# Fitting a minibinder to a DUF3795 domain-containing protein

An arginine in one loop of this DUF3795 domain-containing protein offered a binder several kinds of contact: a positive charge to pair with, a long side chain to lean on and a backbone open to hydrogen bonding. A 66-residue minibinder, built from three helices, started out using all of them.

The target sequence: MNVTIALKAKIMSIKEIGCCGAYCKTCKPFNTGTCKGCKLGYDTGERDLSKARCKIKVCCIGRGYDSCADCSEIEICSVINEFYDKNGYKYGKYRQAIEFIRENGYEEFLKIADNWTNAYGKYK

The starting binder: SPEEAEALIDELMDKYGDKMPEEVQEEVEELQTELENADYDEQYRIISKILSIIFSFLRNNPELLQ

Computed backbone of the complex, before any changes:
Amino acid sequence: MNVTIALKAKIMSIKEIGCCGAYCKTCKPFNTGTCKGCKLGYDTGERDLSKARCKIKVCCIGRGYDSCADCSEIEICSVINEFYDKNGYKYGKYRQAIEFIRENGYEEFLKIADNWTNAYGKYK
Amino acid sequence: SPEEAEALIDELMDKYGDKMPEEVQEEVEELQTELENADYDEQYRIISKILSIIFSFLRNNPELLQ
């Protein structure tokens, strides 16, 4: 595979990782068109970050991070940890995704997550 | 207010979410995903739909409100 093409594909796949750990590429609401995704559309001007409701993405994108896995303050961050503590199966899975990325890197995460059928999945 | 409505959704899902059929839980979860990634001008439609689903469930299961 051409190295430049492979690098561009990895950069685009990283943009499909939500700041909180949701994987938009395999997310059902995103793929059915009811959700516009987390980070997609801001770099092209299609979406306006000043109108975004999600405090996590506003902080994460504003700091130039690819996700909250890049943030050294994540363990004490009340905004993201309150989000992860919400009732529902997905929130704990989003936390797990960010923890995996912190320990293993984005490339290893993408190798696993590209096989999922939801915005979250299993790591084995 | 939208903030109060979102807090109400969270409270209702904390109290009643695990008593809902899995299909209903998944529908709410998908709408919460849409809401989390929405702009402010989209939030009212999504919030209204989530609350409609939750209140319909509670209306049909009044024993949970005792």

Every structure and change in binding described here was predicted by computer, with nothing measured in a laboratory. Each mutant of the binder was compared with the baseline, the best design up to that point.

## E6K + D10W

E6K + D10W was expected to reduce affinity sharply. On the binder's first helix, E6 had formed a salt bridge with target R53, and D10 another with target K86. The mutant had no reliable bound model. Facing positive residues with a lysine and a bulky ring probably hurt, though their separate effects were unknown.

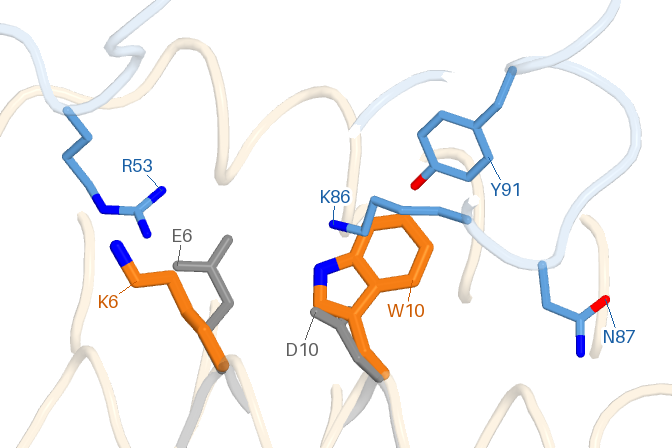
E6K + D10W laid onto the earlier design's pose near target R53, K86, N87 and Y91, with old side chains gray, new ones orange and target residues blue. Throughout, dashed lines are the polar contacts of just the one model drawn; a bond that most other predictions lack is treated as absent in the text.

## E30L + A38Q

A large drop in predicted affinity followed E30L + A38Q. Binder E30, in the second helix, had rested against target P29, while A38, in the following loop, had made a backbone hydrogen bond with target R53. Glutamine may have crowded that close approach, but the complex was too uncertain to tell.

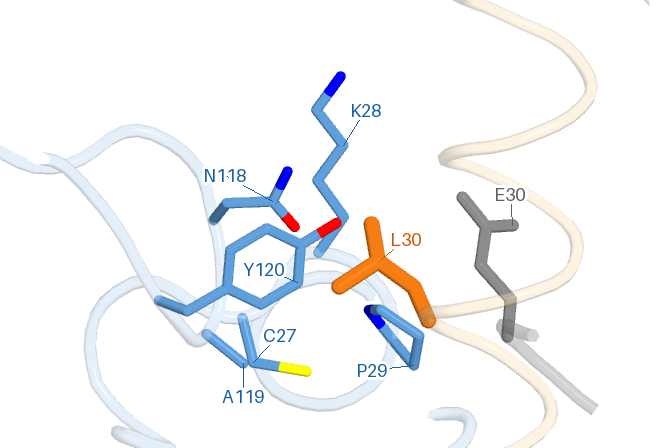
E30L beside target K28, P29 and Y120.

## E29W + Y40Q

The E29W + Y40Q mutant was expected to reduce affinity. Binder E29, in the second helix, had lain against target K90 and hydrogen-bonded to it and to Y120; tryptophan only grazed K90. At the start of the third helix, glutamine kept Y40's backbone bond to target K51 but lost its contact with A52. Binder A38 also lost its bond to target R53, and new contacts elsewhere, including a salt bridge from binder D39 to target R47, apparently did not compensate.

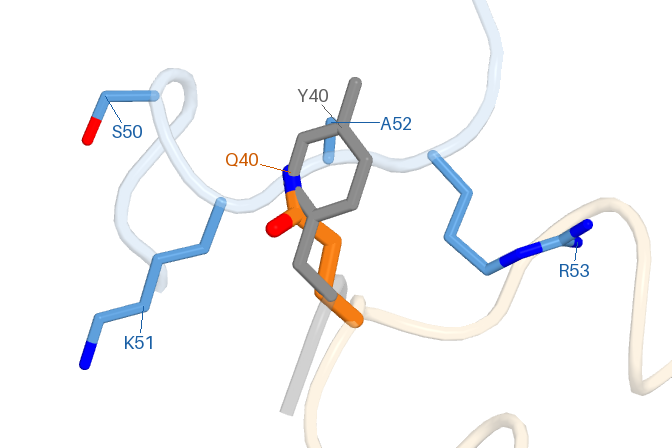
Y40Q alongside target K51, A52 and R53.

## D14E + A38W

With D14E + A38W, predicted affinity fell steeply. Binder D14, in the first helix, had touched and hydrogen-bonded to target N87, and A38 had held the backbone of target R53. No convincing complex emerged. As with A38Q, a larger side chain in the loop was a plausible problem, although neither was tested alone.

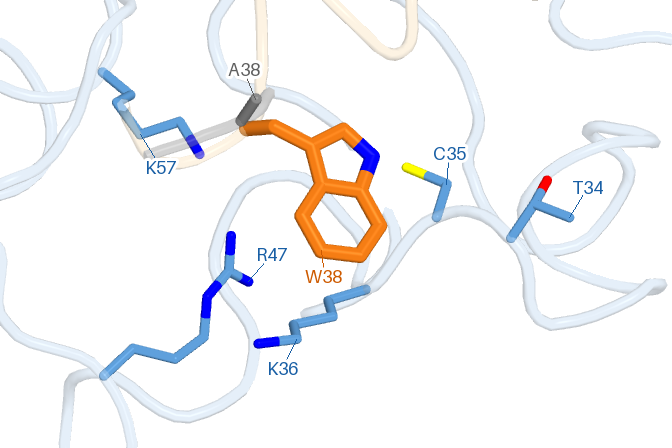
A38W near target T34, C35, K36, R47 and K57.

## E29D + Q43R

E29D + Q43R was expected to reduce affinity greatly. Aspartate shortened the side chain that had reached target Y120, and arginine replaced a third-helix glutamine that had hydrogen-bonded to target R53. Repulsion between the arginines was a reasonable suspicion, but the mutant could not be placed on the target with confidence.

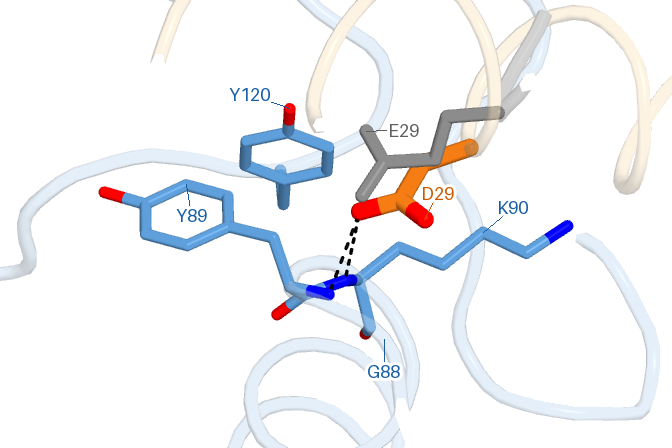
E29D near target Y89, K90 and Y120.

## E34R

On its own, E34R lowered the predicted affinity. Binder E34, in the second helix, had sat against target T34. Arginine kept that contact, hydrogen-bonded to the threonine's backbone and also touched target C35, so the contacts did not explain the decline. Adding positive charge near such a basic site may have carried a cost.

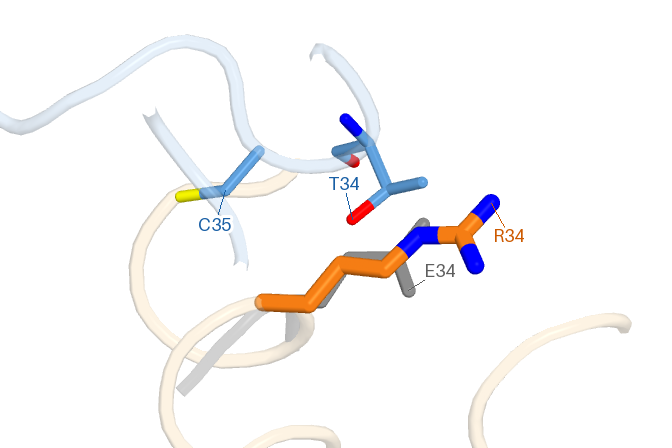
E34R next to target T34 and C35.

## E34Y + L35I

The model expected E34Y + L35I to reduce affinity substantially. Binder E34 had contacted target T34, while its neighbor L35 had leaned on target R53 and hydrogen-bonded to it through the backbone. A large ring or a branch close to the helix backbone could have disturbed this fit, but there was no dependable pose to inspect.

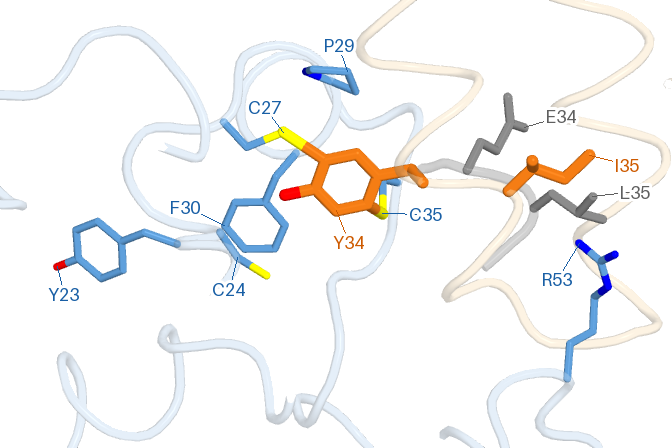
E34Y + L35I among target C27, P29, C35 and R53.

## T33I + Q43E

T33I + Q43E was expected to enhance affinity, and it became the baseline. In the binder's second helix, T33 had touched target P29 and hydrogen-bonded to K90. Isoleucine gave up the bond but nestled against target C27, P29 and K90, a suitable setting for a nonpolar side chain, since much of lysine is hydrocarbon. Meanwhile, glutamate at binder position 43 turned a hydrogen bond with target R53 into a salt bridge. Either change could have supplied the gain.

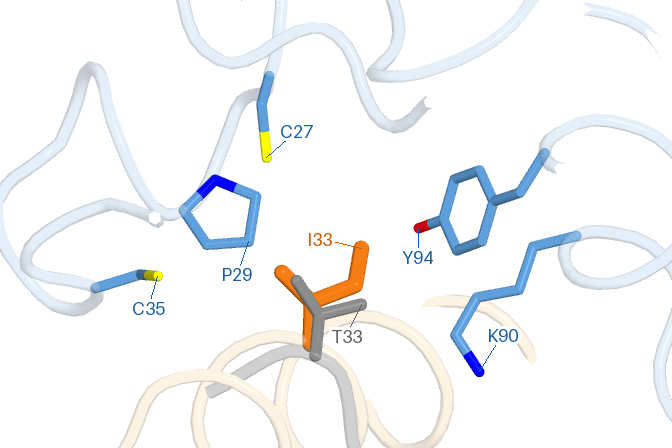
T33I with target C27, P29, C35, K90 and Y94.

## D39E

D39E left predicted affinity essentially unchanged and was not kept. Both acids at this binder loop position lay against target K51. Elsewhere, binder N37 gained a hydrogen bond to target K57, while binder E42 lost its salt bridge with target K36, perhaps an even trade.

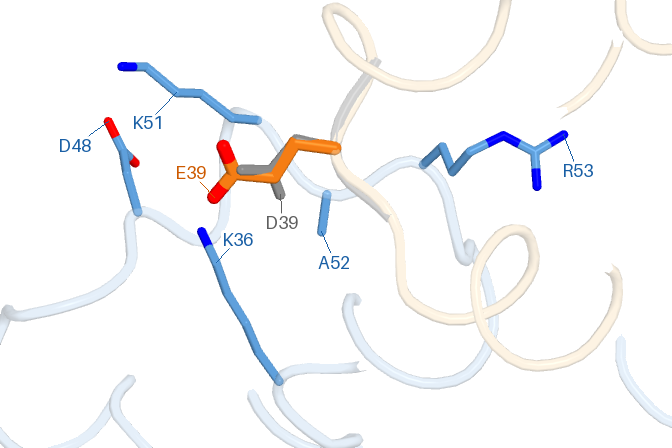
D39E near target K36, K51, A52 and R53.

## E30F + E34I

Predicted affinity rose with E30F + E34I, and both substitutions were carried forward. In the baseline, binder E30 had touched target K28 and P29 and formed a salt bridge with K28. Phenylalanine kept the packing without the charge pair. Isoleucine at binder position 34 retained target T34 and added P29. Together with binder I33, they gathered nonpolar surface around the proline, which probably outweighed the lost salt bridge.

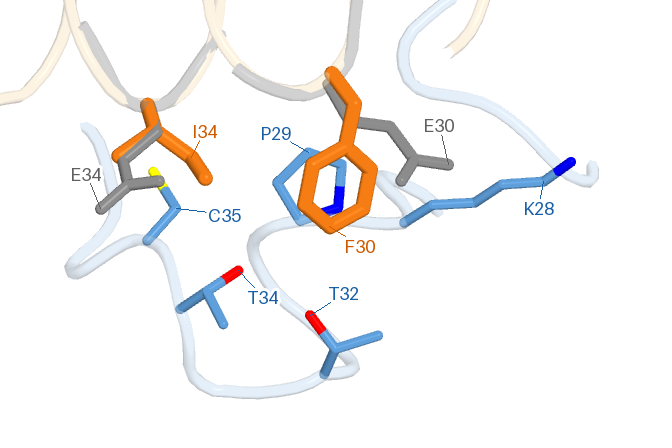
E30F + E34I around target K28, P29, T32 and T34.

## D10N + Q32E

D10N + Q32E was expected to enhance affinity further, making it the new baseline. Binder Q32, in the second helix, had only brushed target K90 and Y91; glutamate formed a salt bridge with the lysine and a hydrogen bond with the tyrosine. Asparagine at binder position 10 gave up the salt bridge to target K86, and binder D14 stopped packing against target N87. The new contacts pointed to Q32E as the likelier contributor, though it was not tested separately.

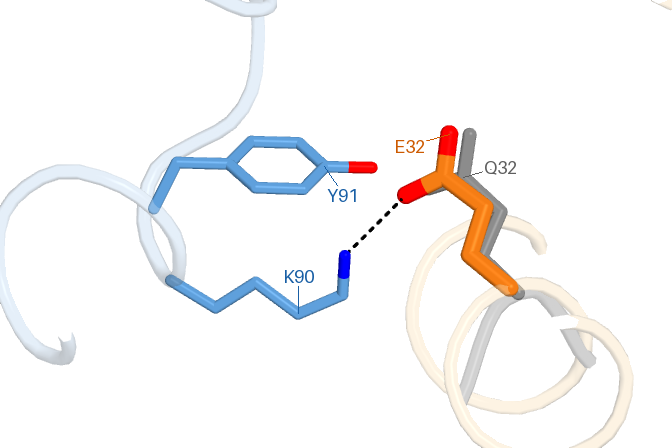
Q32E facing target K90 and Y91.

## N37V + E43A

For N37V + E43A, the expected result was a large reduction in affinity. At the end of the binder's second helix, valine preserved N37's contacts with target C35, G37 and R47 and added C38 and K57. Alanine at binder position 43 still touched target R53 but could not pair with its charge. Binder E29 also came away from target K90 and Y120. These losses seemed to outweigh the gains, which included a salt bridge between binder D39 and target R47.

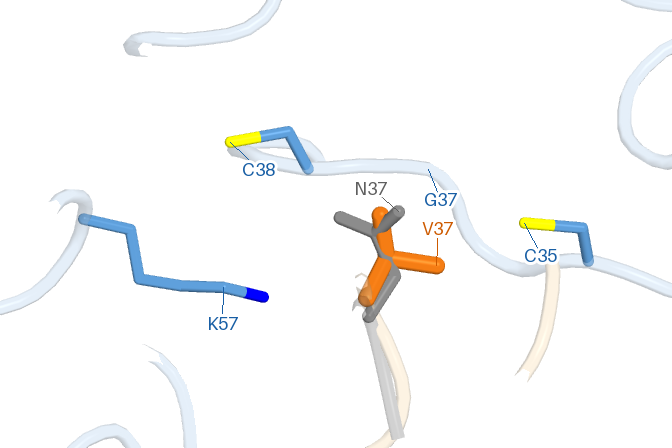
N37V beside target C35, G37, C38 and K57.

## F30V + E32Y

F30V + E32Y cut predicted affinity considerably. Valine still reached target P29 but no longer K28. Tyrosine hardly met target K90, giving up E32's salt bridge there and its hydrogen bond to target Y91. Binder E29 took up a salt bridge with K90 but left target Y120, and binder I33 lost target C27. Poorer coverage around both the proline and the lysine probably contributed.

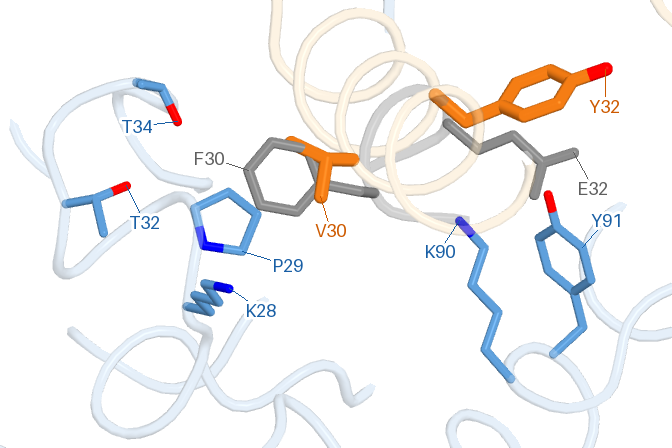
F30V + E32Y with target K28, P29, K90 and Y91.

## M13F + E43I

Affinity was expected to be much lower with M13F + E43I. Binder M13, in the first helix, had skimmed target N87, and phenylalanine found no consistent partner. Isoleucine at binder position 43 touched target R53 but, like alanine, lacked the salt bridge. Contacts with target C27, Y91 and Y120 were also lost. The recurring pattern suggested that R53 favored an opposite charge over packing alone.

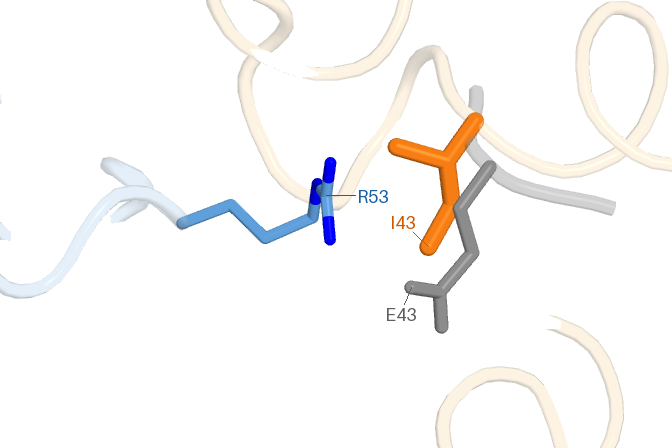
E43I against target R53.

## E29D

Tested alone, E29D was expected to reduce affinity. Aspartate formed a salt bridge with target K90 but lost glutamate's packing and hydrogen bond with target Y120. Binder E36 also lost its own salt bridge to K90, and binder E32 its bond to target Y91. The shorter acid appeared to compete for a lysine that already had partners while leaving Y120 out of reach.

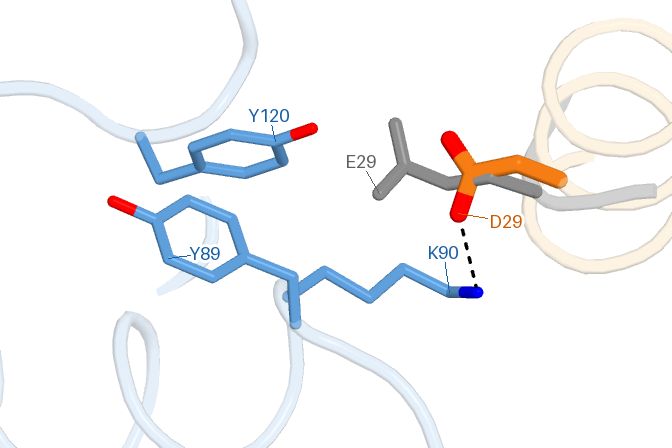
E29D with target Y89, K90 and Y120.

## E29D + Y40M

Combining E29D + Y40M produced a large predicted loss of affinity. Aspartate repeated its effects around target K90 and Y120. Methionine kept the backbone bond to target K51 and touched K51 and R53, but lost the tyrosine's contact with A52, as glutamine had. Binder I33 also slipped off target C27. Because this mutant fared worse than E29D alone, the tyrosine's broad ring probably mattered.

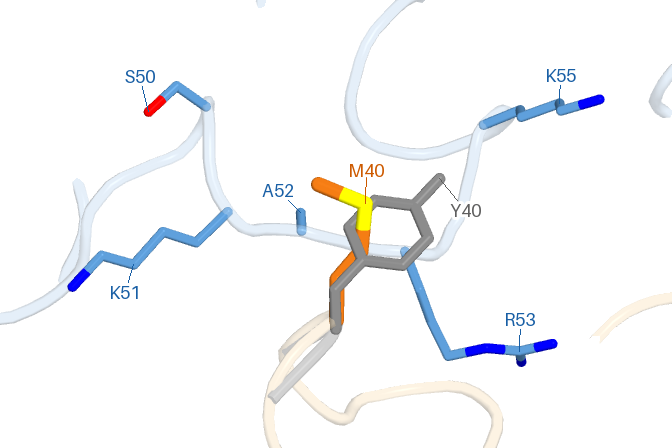
Y40M along target K51, A52 and R53.

## D14G

The single substitution D14G was expected to enhance affinity and joined the baseline. By then, binder D14 had only marginal contact with target N87, as did the glycine. The gain appeared one helical turn away, where binder N10 now lay against target K86 and made backbone-mediated hydrogen bonds with N87. Removing the aspartate may have let the helix settle closer, even though binder E32 lost its bond to target Y91.

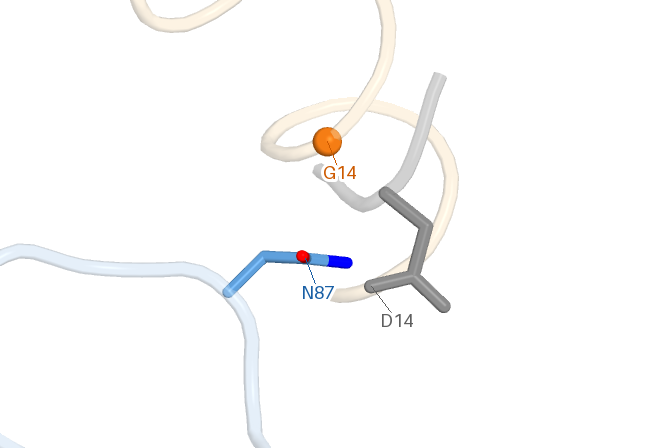
D14G opposite target N87.

## E29Q + F30W

E29Q + F30W was expected to reduce affinity markedly. Glutamine kept E29's contact with target K90 and its hydrogen bond to Y120, losing only the packing against that tyrosine. Tryptophan retained target K28 and P29, added T32 and hydrogen-bonded to T34. The contacts offered little explanation for so large a drop; the missing negative charge or the bigger ring might have been responsible.

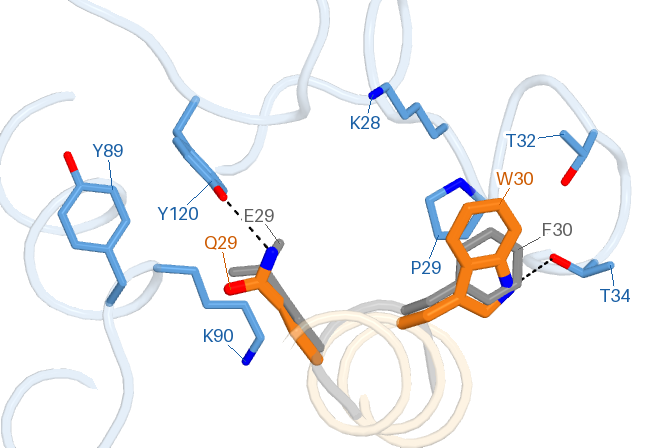
E29Q + F30W near target K28, P29, T32, T34, K90 and Y120.

## I33V + N37S

Predicted affinity declined with I33V + N37S. Valine stayed against target P29 and K90 but fell short of C27. Serine kept the backbone bond to target R47 while losing N37's contacts with C35 and G37, and binder I34 came off target T34. The smaller side chains seemed to leave this cysteine-rich surface underfilled.

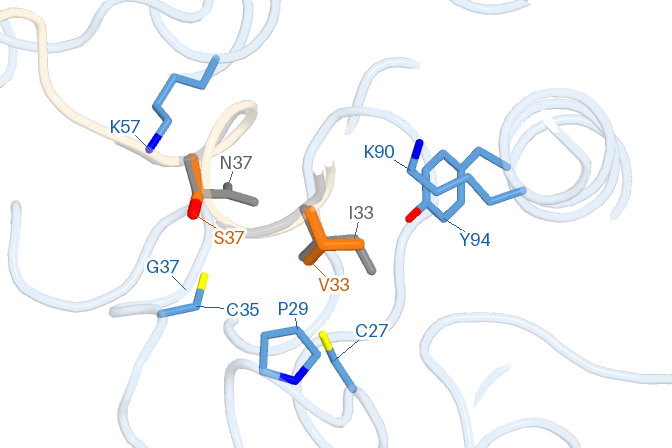
I33V + N37S near target C27, P29, C35, G37 and K90.

## The final design

The best design was the D14G mutant, which carried D10N + D14G + E30F + Q32E + T33I + E34I + Q43E. Its interface was modelled with confidence, and its expected affinity was far above that of the starting binder.

Its sequence: SPEEAEALINELMGKYGDKMPEEVQEEVEFLEIILENADYDEEYRIISKILSIIFSFLRNNPELLQ

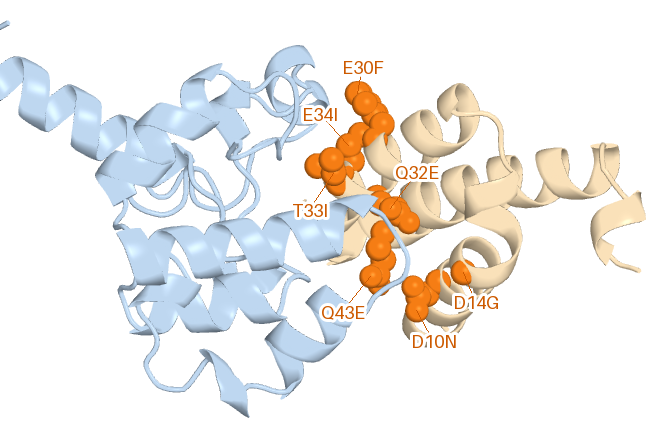
The final complex, with the target pale blue, the binder pale orange and side chains that differ from the start shown as orange spheres.

## What this target wanted from a binder

The predictions favored a nonpolar patch with acids on either side, though most substitutions came in pairs and their individual roles remained inferences. Binder F30, I33 and I34 covered target P29 and its neighbors. Mutants with smaller residues at 30 or 33, or bulkier ones at 30 or 34, all fared worse.

At target R53, the models favored glutamates at binder positions 6 and 43, with L35 and the ring of Y40 packing alongside. Binder A38 and Y40 bonded to that loop's backbone, while N37 covered target C35 and G37. At target K90, the preferred arrangement was glutamates at 29, 32 and 36, with E29 long enough to reach target Y120 and E36 also contacting F83 and Y91. Near target N87, asparagine at binder position 10 worked best with glycine at 14.

The predictions argued against adding positive charge, enlarging A38, shortening E29 and removing the acid at 43. Extra contacts alone were an unreliable guide: the favored side chains matched the local charge and shape while preserving their neighbors' interactions.